The target is a DUF2116 family Zn-ribbon domain-containing protein.

Target sequence: MSTEERTCLECDTPLRGRMDQKFCSDQCRNSYHNRMNSDANKLMRNINNALRKNRRILAELNPDGKARVRRDVLARKGFNFNYYTNIYQTKSGTTYYFCYDQGYIISDEKYFTLVKKEEYID

Starting nanobody: QVQLVESGGGLVQAGGSLRLSCAASGFTGSILEMHWYRQAPGKEREWVAAIHSIIGEEHYADSVKGRFTISRDNAKNTVYLQMNSLKPEDTAVYYCNVDEFPSLDDETDYWGQGTQVTVSA

This is the structural model for those sequences.
């Protein structure tokens, strides 16, 4: 008669073993860990896909290494403003956002100024 | 190896002009911004001007606005500071500095030896 029933993390079957037991079987333990690993990989893949898409959009809009583009153009192409690989603030106080080698600054509410790393890196 | 080499300093009378140059070499990454700083004896180093290497925007400290002009030769990774209407308070060692595109390597802040500007009354 426990006031709280311990259950298997994968299948919710009541547990009767040691207090540190988390799974009713090796099969549930393996399924749980395989699923959690798959979920973590999926999350990273989705974020990486968003970053790669962002990079592609920036590169398409900035073939010559400098471009001024409207924020709504970026949005219509599916740019995700929440994802970038890094930020850099210069000594003059300018904040650059980067999706890998493609960067931008937010000039005002309506416009972004795009920059890119000078290649040729390899 | 990274090098920043300032030149063009000298002794000039108040109201005169000088043109400073800074040659930047050995940077493995692209340069985002180039800066001029100055340091008078017994004072902290102060920022003077910056130019965005790609965007081309220029920024100036209030104390030099309208008198100094920063410019850049992208082909040579060289930045210039045209100083007009010089005042005795502009007397300092002038340094250039750069901001690179970020990388995963340790970022070391590089400074040259500087060039002395002396403005006599």
């Amino acid at each position: 008669m426990s006031t709280e029933e311990r259950t298997c993390l994968e299948c919710d079957t009541p547990l009767r073993g040691r207090m540190d037991q988390k799974f009713c079987s090796d099969q549930c333990r393996n399924s749980y860990h395989n699923r959690m690993n798959s979920d973590a990989n999926k999350l990273m893949r989705n974020i990486n896909n968003a970053l790669r898409k962002n990079r592609r959009i920036l590169a398409e809009l900035n073939p010559d290494g400098k471009a001024r583009v409207r924020r709504d153009v970026l949005a219509r192409k599916g740019f995700n403003f929440n994802y970038y690989t890094n930020i850099y603030q210069t000594k003059s106080g300018t904040t650059y956002y980067f999706c890998y080698d493609q960067g931008y600054i937010i000039s005002d509410e309506k416009y972004f100024t795009l920059v890119k790393k000078e290649e040729y890196i390899d | 190896q990274v090098q920043l080499v300032e030149s063009g300093g000298g002794l000039v009378q108040a109201g005169g002009s000088l043109r400073l140059s800074c040659a930047a070499s050995g940077f493995t990454g692209s340069i985002l911004e180039m800066h001029w700083y100055r340091q008078a004896p017994g004072k902290e180093r102060e920022w003077v001007a910056a130019i965005h290497s790609i965007i081309g925007e220029e920024h100036y400290a209030d104390s030099v606005k309208g008198r100094f002009t920063i410019s850049r030769d992208n082909a040579k990774n060289t930045v210039y500071l045209q100083m007009n209407s010089l005042k005795p308070e502009d007397t300092a060692v002038y340094y250039c500095n750069v901001d690179e595109f970020p990388s995963l390597d340790d970022e070391t802040d590089y400074w040259g030896q500087g060039t002395q500007v002396t403005v006599s009354a």

All structures and binding outcomes here are computed predictions, and none comes from an experiment.

## Mutant 1: L32→I, H52→I

In the starting nanobody, L32 in CDR1 rests against the target's aromatic Y88, Y96 and F98, while H52 in CDR2 hydrogen-bonds to target T94. Both become isoleucine.

The pair is predicted to weaken binding sharply, and the starting design remains the current lead. No reliable binding geometry emerges. Isoleucine cannot replace histidine's hydrogen bond, and its branch near the backbone may fit the aromatic patch poorly, but either swap could be responsible.

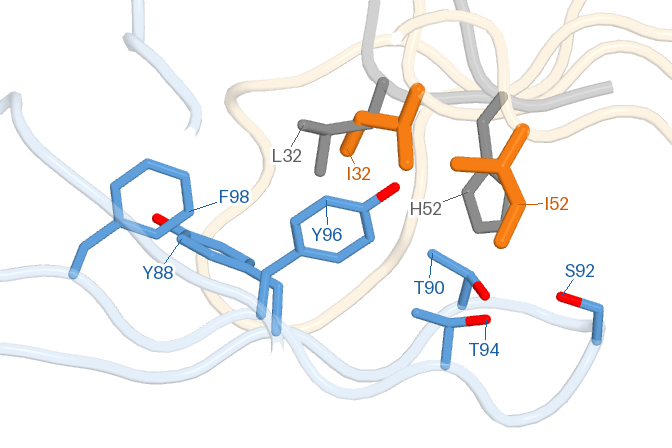
L32→I and H52→I, with old side chains in gray, new ones in orange, and target residues including Y88, T94, Y96 and F98 in blue. Throughout, dashed lines are the polar contacts of just the one model drawn; the text follows the consensus of the predictions, so the two can differ.

## Mutant 2: E33→F, A50→L, D109→N

Binder E33 in CDR1 hydrogen-bonds to target T90, S92 and T94. A50 in CDR2 only grazes target S92, and D109 in CDR3 forms a salt bridge with target K91.

This mutant scores far below the current lead, and its placement is uncertain. Phenylalanine cannot engage the target's hydroxyls as a carboxylate does, and asparagine removes a charge facing the lysine. Both losses plausibly hurt, and leucine may add crowding.

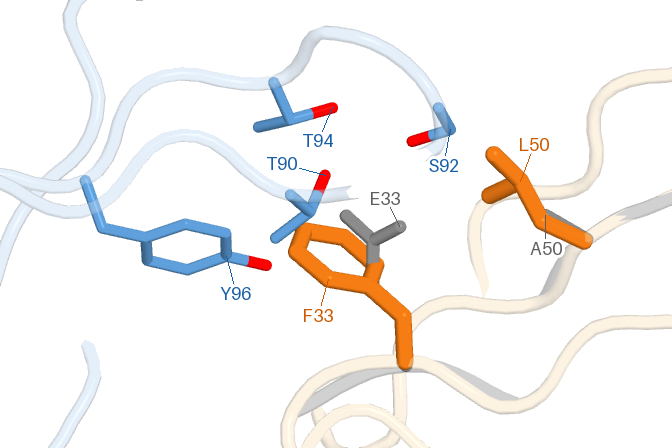
E33→F and A50→L, overlaid on the starting pose, near target T90, S92 and T94.

## Mutant 3: D99→L, F101→S, E107→F

All three swaps fall in CDR3. Binder D99 forms a salt bridge with target K91, hydrogen-bonds to that residue's backbone and to target Y88, and lies against target T90. Binder F101 covers target F98, V115, K116 and K117, whereas binder E107 has no lasting contact.

Predicted affinity is much lower than the current lead's, with no dependable model of the complex. A likely reason is that the mutant gives up both a polar anchor and an aromatic contact.

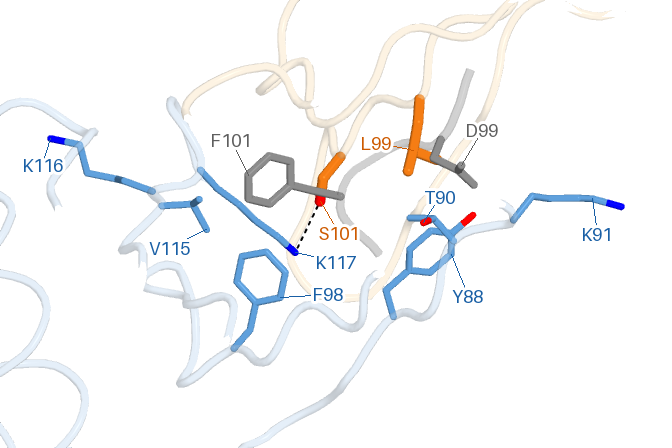
D99→L and F101→S beside target Y88, K91, F98 and V115.

## Mutant 4: D99→P, E100→D

In CDR3, proline replaces D99, the partner of target Y88 and K91. Its neighbour E100, which just brushes target Y88, is shortened to aspartate.

The mutant scores below the current lead, and its contacts cannot be assigned reliably. Proline removes the carboxylate and restricts the backbone, which seems more consequential than trimming a peripheral acid, though the effects are not separated.

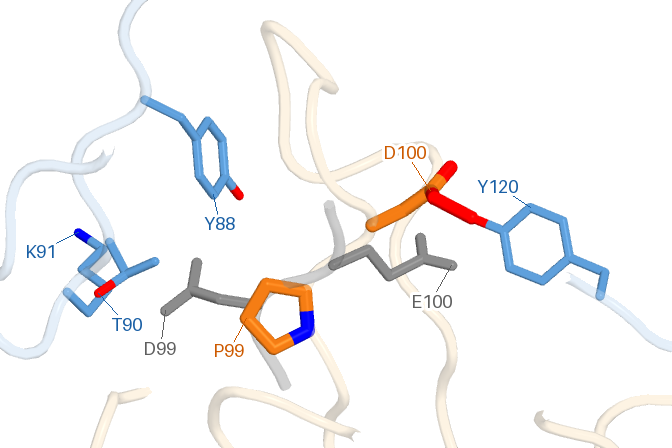
D99→P and E100→D with target Y88, T90, K91 and Y120.

## Mutant 5: H52→T, I54→Q, D99→Y

In CDR2, H52 bonds to target T94, and I54 leans on target K66 and V115. The third swap puts tyrosine in place of binder D99, opposite target Y88 and K91.

Together they are predicted to weaken binding greatly relative to the current lead. The nanobody finds no clear orientation. Threonine may be too short to reach its partner, glutamine is polar for a hydrophobic contact, and tyrosine brings bulk without the charge that suits lysine.

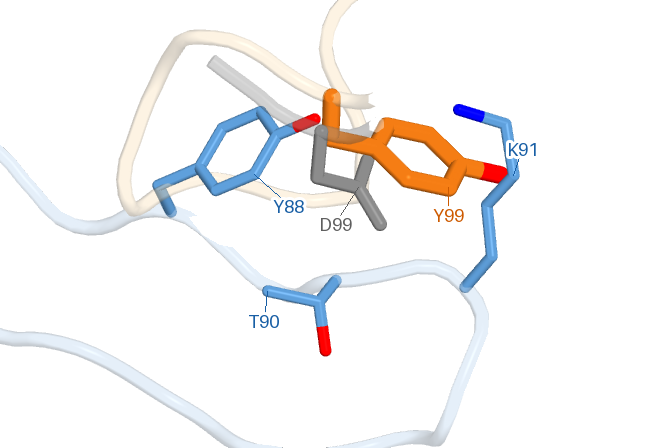
D99→Y, superimposed on the starting pose, with target Y88, T90 and K91.

## Mutant 6: L32→I, E33→Y, P102→I

Binder L32 and the CDR3 residue P102 both touch target Y88 and F98, with L32 also reaching target Y96. Binder E33 bonds to target T90, S92 and T94.

The result scores far below the current lead and gives no trustworthy pose. A ring at binder position 33 again accompanies a large loss, suggesting that the hydroxyl cluster prefers glutamate. The isoleucines could also disturb packing on the aromatic patch.

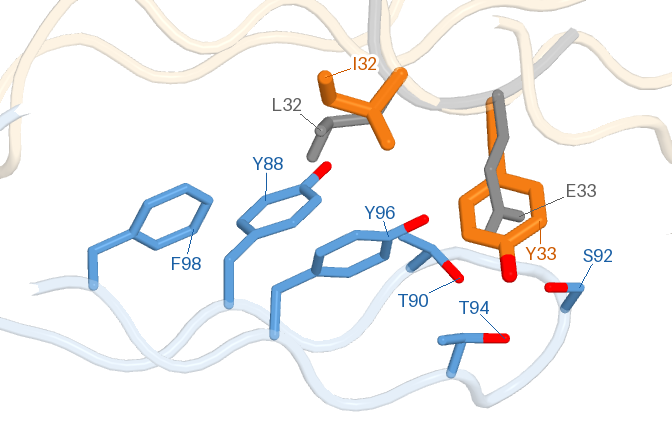
E33→Y and L32→I, placed on the starting pose, among target Y88, T90, S92, T94 and Y96.

## Mutant 7: G29→S, F101→W

G29 in CDR1 makes no consistent contact. F101 in CDR3 sits on target F98 and the V115, K116 and K117 stretch.

These swaps are predicted to strengthen binding, and both carry forward as the current lead. Binder W101 keeps the phenylalanine's partners and adds target D101 and Q102, while binder S29 lightly touches target K117, E118 and Y120. The larger indole probably fills this surface more completely, although serine may contribute by making CDR1 less flexible.

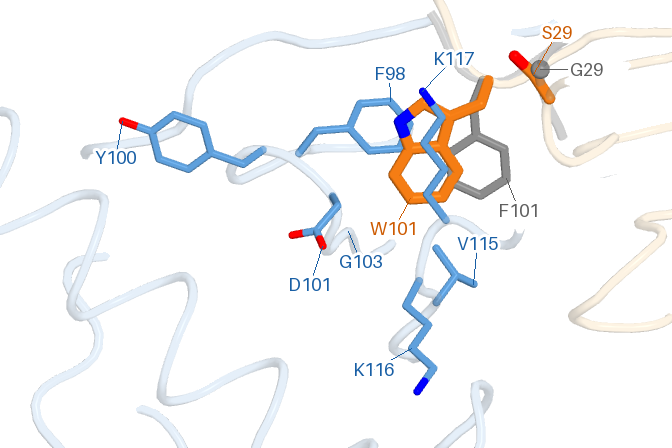
F101→W and G29→S, shown with target F98, D101, V115, K116 and K117.

## Mutant 8: W101→A, D105→F, E107→L

Alanine replaces the new binder W101, which spans target F98, D101, Q102 and V115 to K117. Further along CDR3, D105 and E107 have no stable target partners.

Predicted affinity is lower than the current lead's. Binder A101 retains only target F98 and K117, F105 meets target I121, and L107 stays unengaged. Elsewhere, binder P102 gains a backbone hydrogen bond to target K117, and binder I55 loses target Y96. The added contacts apparently do not make up for the missing indole.

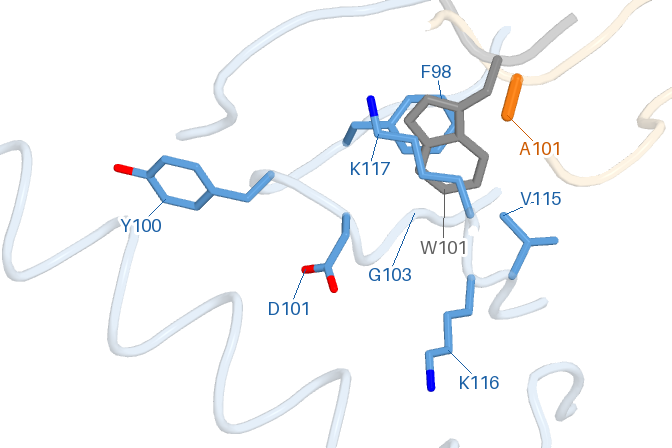
W101→A against target F98, D101, V115 and K117.

## Mutant 9: S30→W, L32→I, N97→F

In the current lead's CDR1, S30 hydrogen-bonds to the backbone of target E118, and L32 contacts target Y88 and Y96. N97 in CDR3 lies against target K91 and hydrogen-bonds to it.

The combination is predicted to weaken binding severely, leaving the bound arrangement unresolved. Phenylalanine would deprive the lysine of a polar partner, and either new ring might crowd the interface. L32→I again comes with other swaps, so its own cost is unknown.

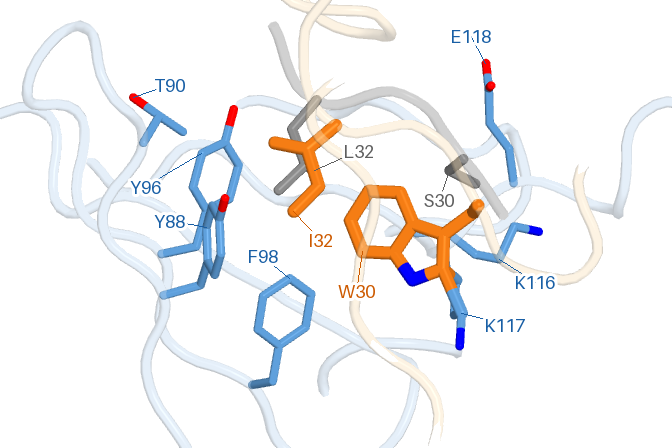
S30→W and L32→I near target Y88, Y96, F98 and E118.

## Mutant 10: H52→N, P102→E

Binder H52, the partner of target T94, becomes asparagine. Binder P102, nestled against target Y88 and F98, becomes glutamate.

This mutant scores far below the current lead. The nanobody shifts: N52 bonds to target Y96 instead, and E102 holds no steady contact. Binder S30, L32 and framework Y37 lose their contacts with target E118, Y88 and K91, respectively, while binder L32, D99 and W101 gain packing on target T90, K91 and Y88. A charged, flexible residue probably suits the aromatic patch less well than proline, though the changed hydrogen bond could also drive the shift.

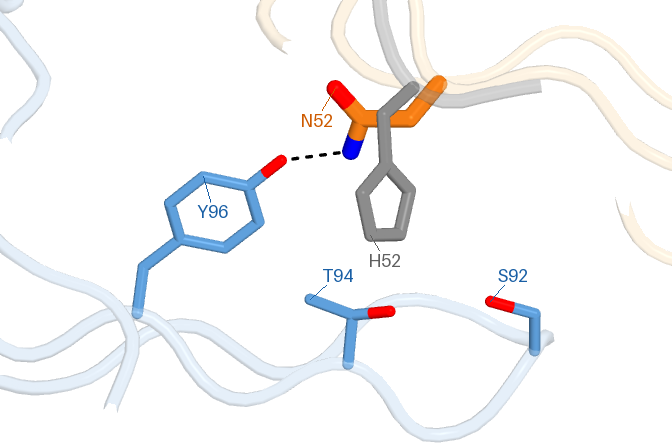
H52→N with target S92, T94 and Y96.

## Mutant 11: G26→N, I55→V, D99→N

G26 in CDR1 has no regular partner. I55 in CDR2 makes a backbone hydrogen bond to target K66 and touches target Y96, I105, T113 and V115. Binder D99, paired with target K91, becomes its neutral amide.

Predicted affinity falls far below that of the current lead, and no pose is convincing. Asparagine has nearly aspartate's shape, so the loss hints that charge matters at binder position 99. The other swaps prevent a firm attribution.

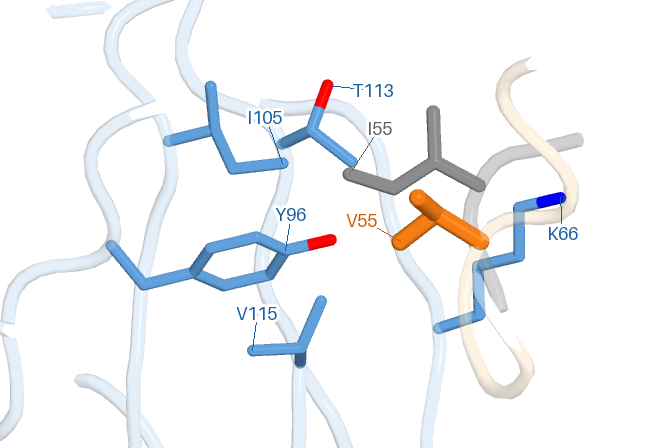
I55→V amid target K66, Y96, I105, T113 and V115.

## Mutant 12: S29→D, D99→Q, P102→L

Binder S29 skims target K117, E118 and Y120. In CDR3, D99 bonds to target Y88 and K91, and P102 rests on target Y88 and F98.

The swaps are predicted to weaken binding substantially against the current lead, with the new contacts too uncertain to read. Glutamine cannot keep the salt bridge, and leucine may loosen a loop that proline holds in shape. The new aspartate might also be repelled by target E118.

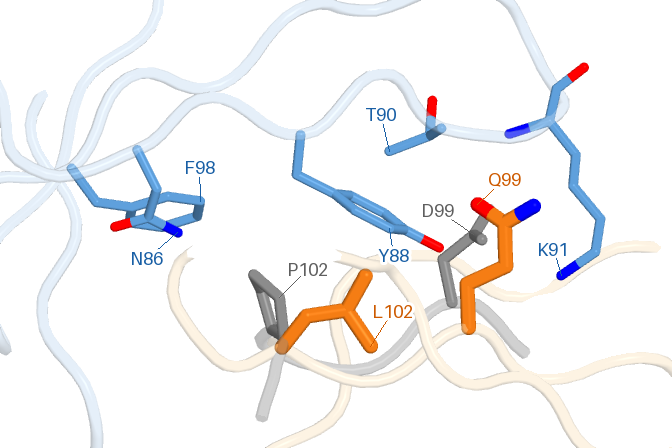
D99→Q and P102→L, overlaid on the current lead's pose, with target Y88, T90, K91 and F98.

## Mutant 13: S30→R, D106→G

Binder S30, bonded to the backbone of target E118, becomes arginine. D106 in CDR3, with no persistent contact, becomes glycine.

The mutant scores about level with the current lead, and neither swap is kept. Binder R30 bonds to the backbone of target K116 and lies along target K117, E119 and Y120. One backbone bond seems to substitute for another, with the extra packing perhaps offset by the cost of ordering a long side chain.

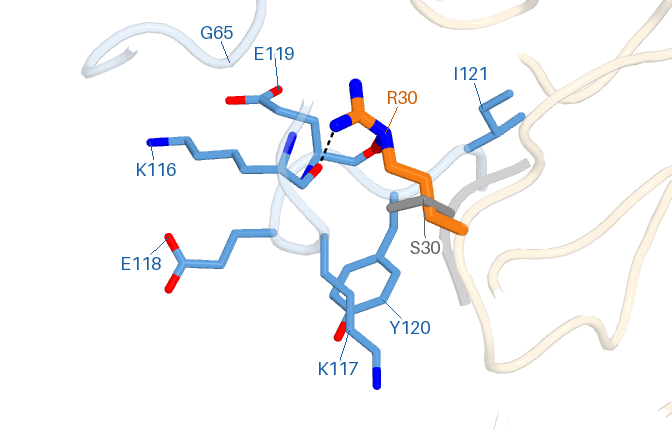
S30→R alongside target K116, K117, E118, E119 and Y120.

## Mutant 14: H52→S, D99→L, W101→A

Binder H52 engages target T94, binder D99 engages target Y88, T90 and K91, and binder W101 covers the surface around target F98 and V115.

With all three replaced, predicted affinity is far lower than the current lead's, and no well-defined complex results. Shortening the histidine, removing the charge and deleting the indole probably undermine separate parts of the interface at once.

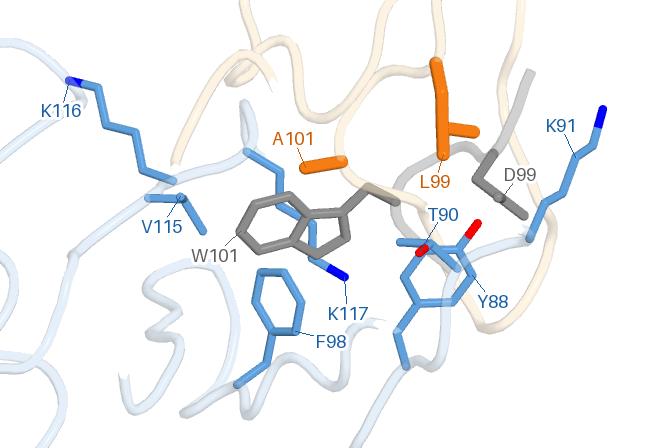
W101→A and D99→L facing target Y88, K91, F98 and V115.

## Mutant 15: T28→W, H35→N, I55→N

In CDR1, T28 grazes target Y120, and H35 sits against target K91 and S92. In CDR2, I55 contacts target Y96, I105, T113 and V115 and bonds through its backbone to target K66.

This mutant scores above the current lead and replaces it, carrying all three swaps. Binder W28 only brushes target Y120 and I121, N35 keeps target K91, and N55 has just slight contact with target I105 and T113. Meanwhile, binder W47 in the framework and H59 in CDR2 pick up target S92, and binder I54 gains target T113. This repacking may help, but the swapped residues' own contacts do not explain the gain.

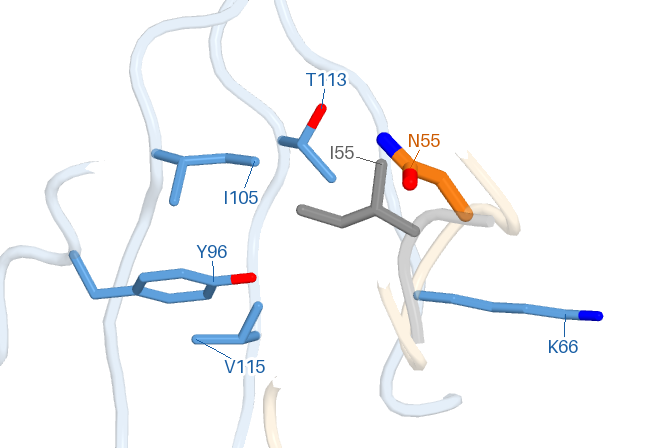
I55→N with target K66, Y96, I105, T113 and V115.

## The resulting design

The best design is mutant 15, which combines T28→W, G29→S, H35→N, I55→N and F101→W. Its predicted affinity is far higher than the starting nanobody's, and its interface is modelled with moderate confidence.

Final sequence: QVQLVESGGGLVQAGGSLRLSCAASGFWSSILEMNWYRQAPGKEREWVAAIHSINGEEHYADSVKGRFTISRDNAKNTVYLQMNSLKPEDTAVYYCNVDEWPSLDDETDYWGQGTQVTVSA

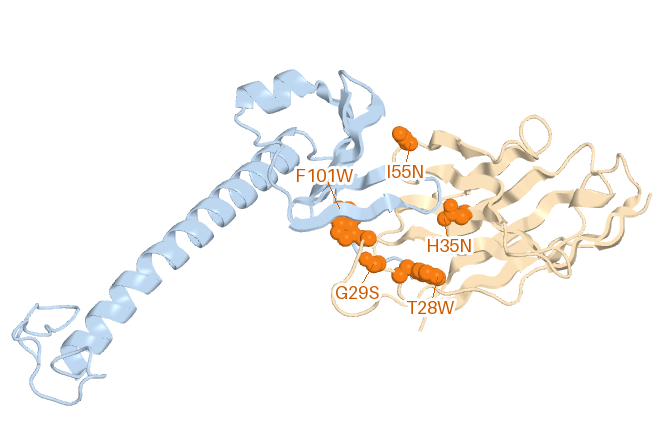
The whole final complex, with the target in pale blue, the binder in pale orange and side chains that differ from the start as orange spheres.

## What the predictions favor

The predictions favor a polar cradle for target K91, with acids at binder positions 99 and 109, a hydrogen-bonding N97, and support from N35 and Y37. Nearby, target T90, S92 and T94 suit hydrogen-bonding partners, supplied by binder E33 and H52.

The target's strands favor nonpolar packing: binder L32 and P102 on the patch formed by target Y88, Y96 and F98, binder I54 near target V115, and a large aromatic at binder position 101, where tryptophan features in the best designs. Binder positions 28, 29, 30, 35 and 55 appear more adaptable.

The changes to avoid are replacing binder D99, H52 or P102, putting rings at binder positions 33 or 97, shrinking the aromatic at 101, and L32→I. Every mutant containing one of these scores below the design it came from. Because no swap is tested alone, these preferences are inferences, and the one seen most often is for aspartate at binder position 99.